The target is V-set domain-containing T-cell activation inhibitor 1-like isoform X1, from Ovalentaria incertae sedis.

Target sequence: MEHLDRVWLLLLCSLNSVVCQLHVEGHVNEEVVLPCVYTEGDSSSNVFWRDKDNLFVLDIIGGVEQTQTQNERFRGRVSSFPAEYHKGNFSITMKDLTMEDSGPYECHIPDDFQRDITLTVNAPRVVPTPPPSPAGGAAVTHPSTWLCSLLLCLCSSAV

Starting minibinder, the first parent: DLLEALYRQVARQFDRYSSFYPALERNPGSPKVREHAERVERRMIEMAIMMLLLEEMMRRARQ

Here is the predicted structure of the unmutated complex.
């Protein structure tokens, strides 16, 4: 019974990271910022950025960007802000976007912090021509803030 | 089934931590970097033990 309670809390913590995703939108051939801010982090933090296929986007070890393990898809397109590490800002930029870049990304500071981001890359921006009849749609976001708050509380108790 | 779902989640987390490990081992760095690397290793050991326990529990449940 006591072990089942611990197992249940670990499962809820895993579900919490799926529910509390940040959404970022960009366009092909443009640049975006994938935010990752952990105010308790600093230049000694070990930070690992991974994509949807667990490919290595960027590792930051003790304030040093690691390029030797970076997947070739991201070389030359991804950078971070070394001057911001002391503030716990481990955000990255990704330029020259393609539709293939769409998907989930994860910023890991193992055992300390995780930020999940969903990137949506849209077709290139197009200069509007005379408008066709619009279909009448709007982008809608569906935040689950109350569920995120509940799960974070439970995870804090387990950790 | 619940035991299998939990096992897969722990195994996924173990795989993530093992993908971080080469960079941590290669870069001993400052004492704070080393201390963090040691915490990661401890968590990996705990996950490995948990997977072994879950395997035993699943084996006994199936007889």
């Amino acid at each position: 019974m006591e072990h089942l309670d611990r197992v249940w809390l670990l499962l809820l913590c895993s579900l919490n990271s799926v529910v509390c995703q940040l959404h970022v939108e960009g366009h092909v051939n443009e640049e975006v910022v994938l935010p990752c801010v952990y105010t308790e982090g600093d230049s000694s933090s070990n930070v690992f950025w991974r994509d949807k296929d667990n490919l290595f986007v960027l590792d930051i070890i003790g304030g040093v960007e690691q390029t030797q393990t970076q997947n070739e898809r991201f070389r030359g397109r991804v950078s971070s802000f070394p001057a911001e590490y002391h503030k716990g800002n481990f955000s990255i930029t990704m330029k020259d976007l393609t539709m293939e870049d769409s998907g989930p990304y994860e910023c890991h500071i193992p055992d300390d912090f995780q930020r999940d981001i969903t990137l949506t890359v849209n077709a290139p921006r197009v200069v509007p021509t005379p408008p066709p009849s619009p279909a009448g749609g709007a982008a809608v976001t569906h935040p689950s803030t109350w569920l995120c708050s509940l799960l974070l509380c439970l995870c804090s108790s387990a950790v | 089934d619940l035991l299998e779902a939990l096992y897969r989640q722990v195994a996924r987390q173990f795989d993530r931590y093992s993908s971080f490990y080469p960079a941590l081992e290669r870069n001993p760095g400052s004492p704070k970097v080393r201390e963090h690397a040691e915490r990661v290793e401890r968590r990996m050991i705990e996950m490995a033990i948990m997977m072994l326990l879950l395997e035993e529990m699943m084996r006994r449940a199936r007889q």

Every structure and binding outcome here is a prediction, and none has been checked by experiment.

Trial 1: What does N27→D/R43→E do, given that the binder's N27 rests against target I61 and its R43 forms a salt bridge with target D111?

Result: Predicted affinity falls sharply, and the binder cannot be placed reliably. E43 would set a negative charge beside D111, a plausible cause, though D27 may also contribute.

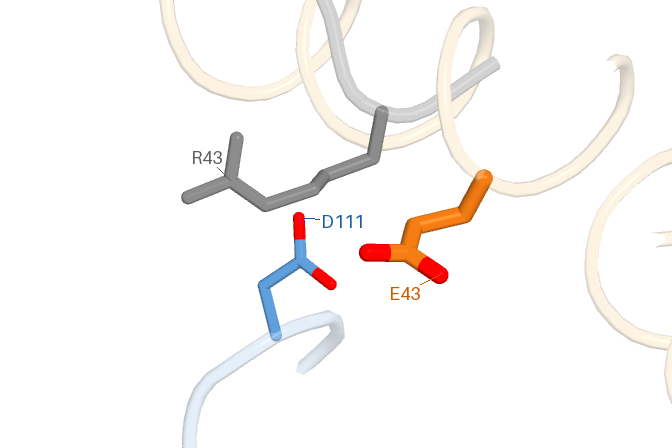
R43→E near target D111, with the old side chain gray, the new one orange and target residues blue. Each close-up shows one of several predicted models, with close polar atoms joined by dashes; the text goes by what most predictions agree on, which may be fewer bonds.

Trial 2: How does L2→M/R16→Q/F20→Y/V33→F fare? Binder R16 pairs with target E106 and touches H108, while F20 sits among target F48, R50, H108 and P110. V33 only grazes the target, and L2 has no lasting contact.

Result: The variant is predicted to bind far worse, with no dependable docking. Q16 cannot form a salt bridge, but no one mutation can be blamed.

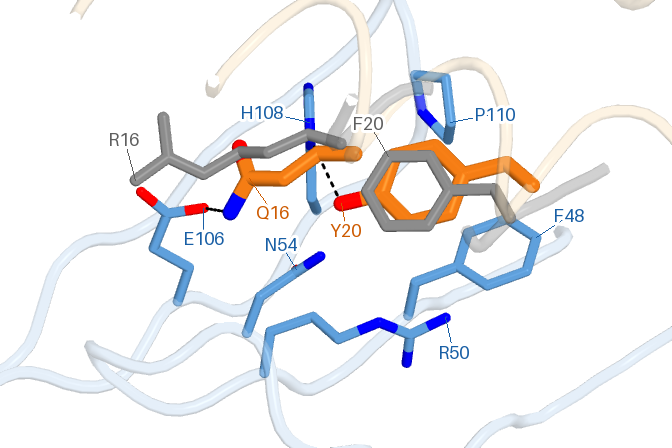
F20→Y and R16→Q with target F48, R50, N54, E106, H108 and P110.

Trial 3: What follows from Q9→L/V33→Y, where binder Q9 lies against target L11 and V33 brushes target S44, N46, I61 and G62?

Result: Predicted affinity decreases. Y33 gains hydrogen bonds to the target backbone at I61 and G62, but L9 makes only faint contact, and binder R39 loses its salt bridge to target D112. The larger ring may nudge the binder's second helix out of position.

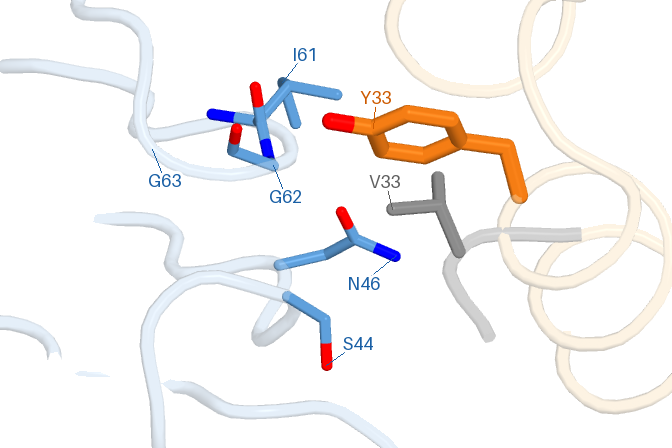
V33→Y with target S44, N46, I61, G62 and G63.

Trial 4: What about F20→H/R26→M/S30→N/R39→Y? Binder F20 nestles between target F48 and P110, R39 pairs with target D111 and D112, and R26 and S30 skim target T69 and S44, respectively.

Result: The combination is computed to be highly unfavorable, and its placement is uncertain. A smaller, more polar ring at 20 or the missing charge at 39 could be responsible.

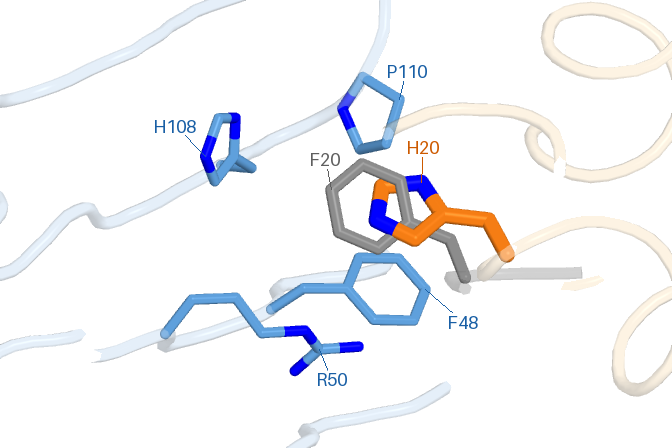
F20→H, laid onto the parent's pose, with target F48, R50, H108 and P110.

Trial 5: What happens with N27→F alone, at the binder loop position that touches target I61?

Result: Predicted affinity is about the same, so the parent stays. F27 still leans on I61, and binder S19 gains a hydrogen bond to target R50. The loop apparently accepts a ring without profiting from it here.

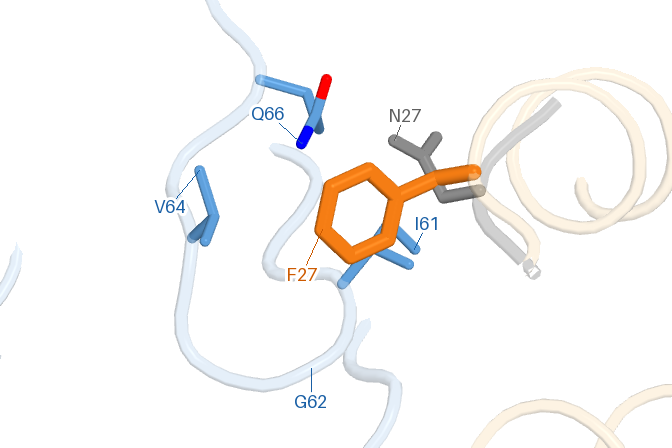
N27→F with target I61, G62, V64 and Q66.

Trial 6: How does the binder respond to L2→Q/R39→Q, when L2 has no regular partner and R39 bridges to target D111 and D112?

Result: The pair is predicted to diminish binding greatly, leaving no trustworthy pose. Losing the positive charge beside these aspartates is the likelier cause, though it is not tested alone.

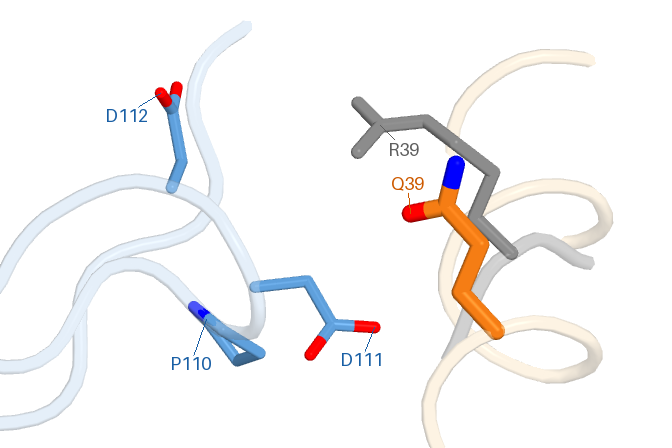
R39→Q with target P110, D111 and D112.

Trial 7: What comes of Q9→E/Y17→M? Binder Q9 touches target L11, while Y17 lies on target P110 and hydrogen-bonds to the D111 backbone.

Result: This design is predicted to bind worse. E9 finds a hydrogen bond to target S14, but M17 hardly reaches P110 and loses the bond to D111. Tyrosine's ring and hydroxyl are probably missed.

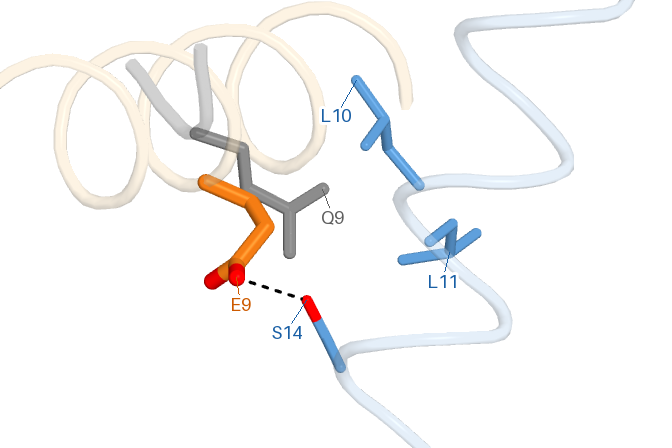
Q9→E with target L10, L11 and S14.

Trial 8: What is the effect of M50→A, which shortens a binder side chain resting on target L10?

Result: Predicted affinity is essentially unchanged, and the mutation is not kept. A50 only brushes target V7 and L11, suggesting that methionine's contact adds little in this parent.

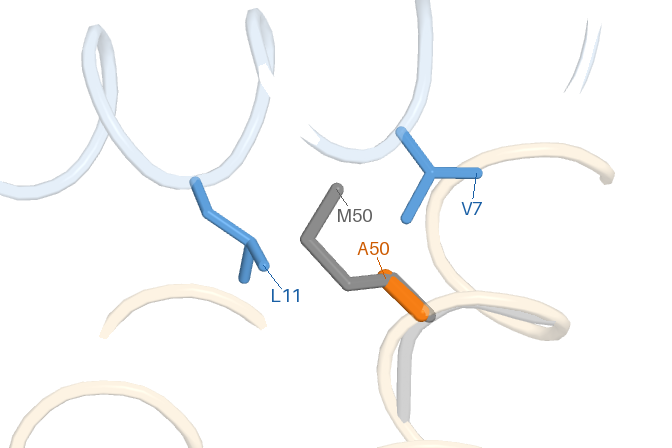
M50→A with target V7 and L11, the old binder laid onto the new pose.

Trial 9: What does S19→A do, where the binder's serine sits against target F56?

Result: Predicted affinity falls. A19 still touches F56, while binder R39 lets go of target D112. The hydroxyl may matter because it can bond to target R50, as in some other variants, but the parent's contacts do not settle this.

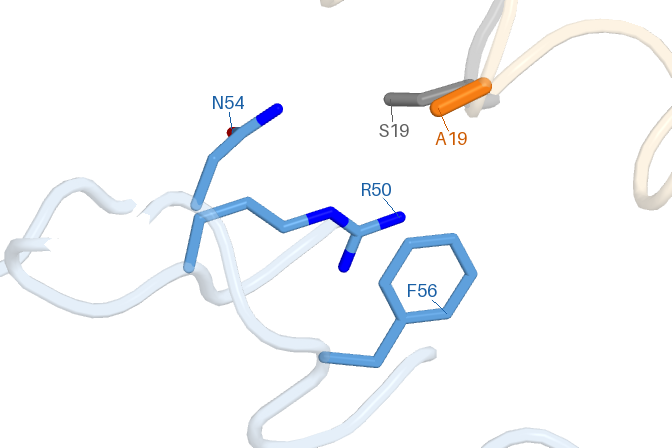
S19→A with target R50, N54 and F56.

Trial 10: How does F20→Y fare alone, adding a hydroxyl to the binder ring that sits among target F48, R50, H108 and P110?

Result: It is predicted to boost binding, and this design becomes the parent. Y20 keeps the ring's contacts and adds hydrogen bonds to target E106 and H108. Binder R16 and Y17 also engage H108 more, although R39 loses target D111. Tyrosine seems to suit a hydrophobic patch with a polar rim, so the decline in trial 2 probably came from its companions.

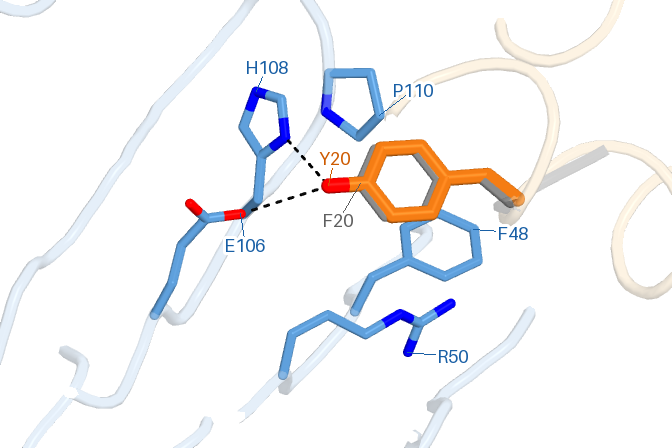
F20→Y with target F48, R50, E106, H108 and P110.

Trial 11: What follows from D1→S/Y20→K/E25→K/H36→M? Binder Y20 bonds to target E106 and H108, and H36 to target N46 and the P110 backbone. D1 and E25 have no stable contacts.

Result: Predicted affinity decreases steeply, and no reliable complex emerges. Lysine lacks the ring at 20 and methionine cannot reproduce H36's hydrogen bonds, so either loss could explain it.

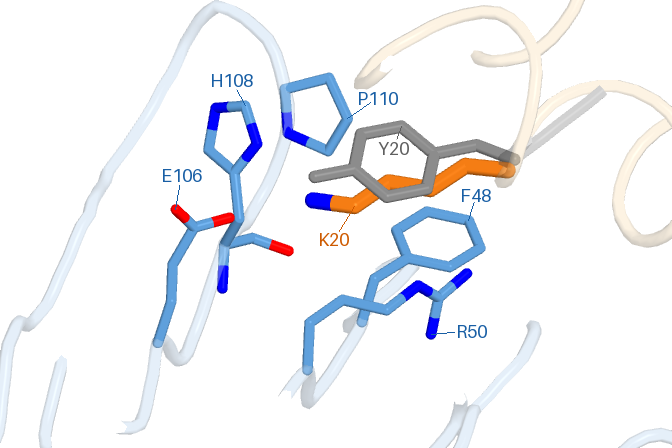
Y20→K, laid onto the parent's pose, with target F48, R50, E106, H108 and P110.

Trial 12: What about R8→A/Y20→F, given that binder R8 has no regular contact and Y20 hydrogen-bonds to target E106 and H108?

Result: The pair is computed to be unfavorable. A8 stays clear of the target, and F20 keeps the packing but loses the hydrogen bonds. This mirrors trial 10 and points again to the hydroxyl.

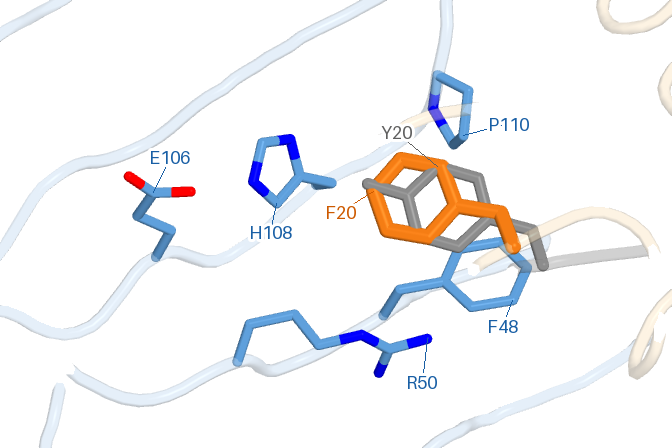
Y20→F with target F48, R50, E106, H108 and P110.

Trial 13: What happens with Y17→K, where the binder's tyrosine covers target H108 and P110 and hydrogen-bonds to D111?

Result: The variant is predicted to bind far worse and has no well-defined pose. Lysine could in principle pair with D111, but, like methionine in trial 7, it offers no flat ring to lay against P110, which this spot appears to need.

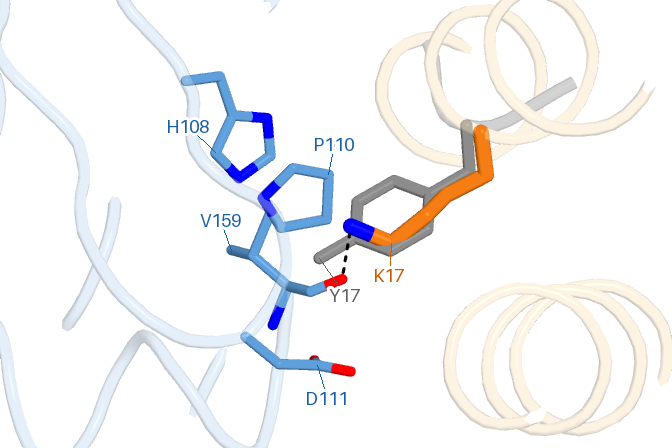
Y17→K with target H108, P110, D111 and V159.

Trial 14: How does Y20→H/A23→S/L24→M/A37→V fare? Binder Y20 spans target F48 to E106, A23 touches target I61, L24 meets target N46, F48 and I61, and A37 grazes N46.

Result: Predicted affinity falls a long way, and the docking is uncertain. Histidine may be too short to do tyrosine's job, and serine brings polarity beside I61, but the effects cannot be separated.

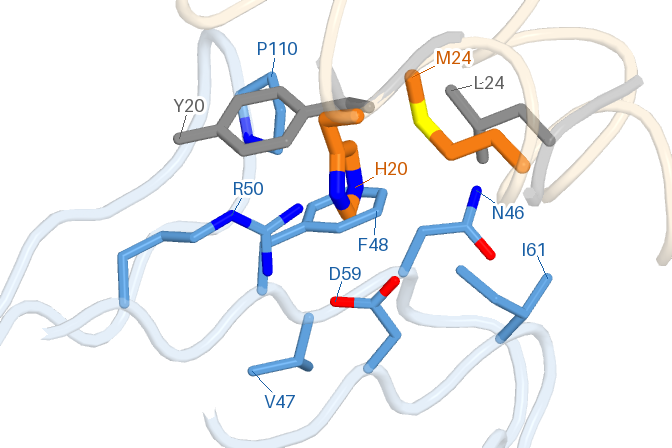
Y20→H and L24→M, laid onto the parent's pose, with target N46, F48, R50, I61 and P110.

Trial 15: What comes of Y20→I/L24→I, which replaces neighboring binder residues that both press on target F48?

Result: The pair is predicted to diminish binding severely. I20 scarcely reaches F48, I24 loses steady contact, and binder S19 leaves target F56. Hydrophobicity alone seems insufficient without the right reach and shape.

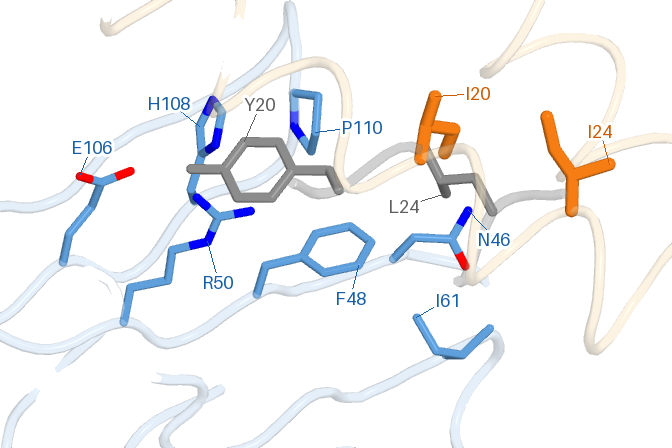
Y20→I and L24→I with target N46, F48, R50, I61, E106, H108 and P110.

Trial 16: What does Q13→R/A23→V/R42→E/E46→D do? Of these binder residues, only A23 has a consistent contact, with target I61.

Result: Predicted affinity rises, and all these mutations pass to the new parent. R13 pairs with target E106 and bonds to H108 and Q114, while binder R16 shifts toward target R50, D51 and N54. V23 reaches target F48 and D59 as well as I61, D46 pairs with target R6, and E42 makes no lasting contact. Fuller packing and matched charges may both help, but neither is isolated.

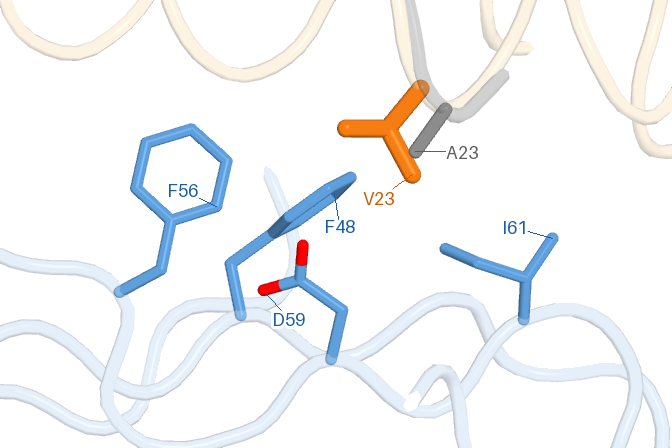
A23→V with target F48, F56, D59 and I61.

Trial 17: What is the effect of N27→F/M47→F, when binder N27 touches target I61 and M47 just brushes target L10?

Result: The design is predicted to bind better, and both mutations are kept. F27 lies against target I61 and Q66, and F47 against target V7. N27→F alone made little difference in trial 5, so the gain may come from F47, the pairing or the altered parent.

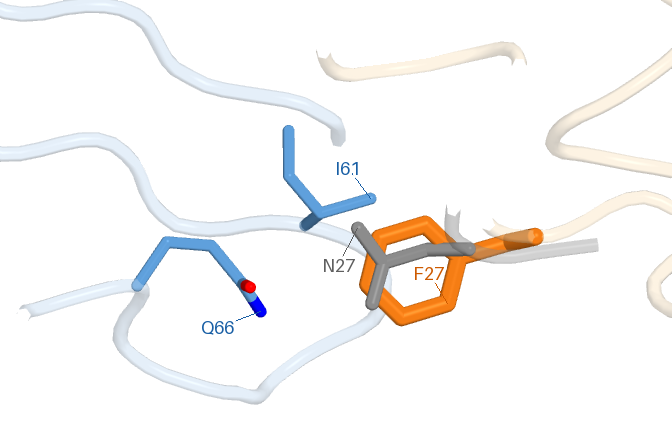
N27→F with target I61 and Q66.

The best design overall comes from trial 17. It carries Q13→R/F20→Y/A23→V/N27→F/R42→E/E46→D/M47→F and is predicted to bind far better than the start.

Final sequence: DLLEALYRQVARRFDRYSSYYPVLERFPGSPKVREHAERVEERMIDFAIMMLLLEEMMRRARQ

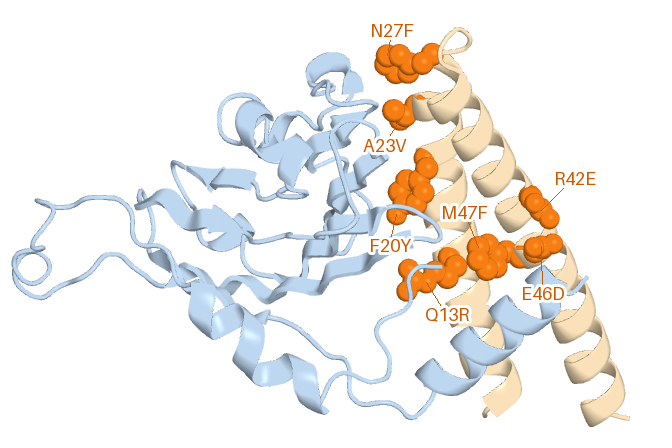
The final complex, with the target pale blue, the binder pale orange and side chains that differ from the start as orange spheres.

What does this target want from a binder? The predictions favor tyrosines at binder positions 17 and 20, with rings against target H108 and P110 and hydroxyls available to D111 and E106. Beside them, they favor serine at 19 and nonpolar V23 and L24 over target F48 and I61.

With less certainty, since these positions change only alongside others, they favor arginine at 16 near target E106, histidine at 36 by N46, and positive charges at 39 and 43 near D111 and D112, although R39's bridges are absent from the final model. R13, F27, D46 and F47 belong to favorable combinations, but their separate worth is unknown.

The predictions argue most clearly against removing the ring at 17 or the hydroxyl at 19 or 20. Smaller or nonaromatic residues at 20, bulky rings at 33 and an acid at 43 appear only in combinations predicted to bind worse.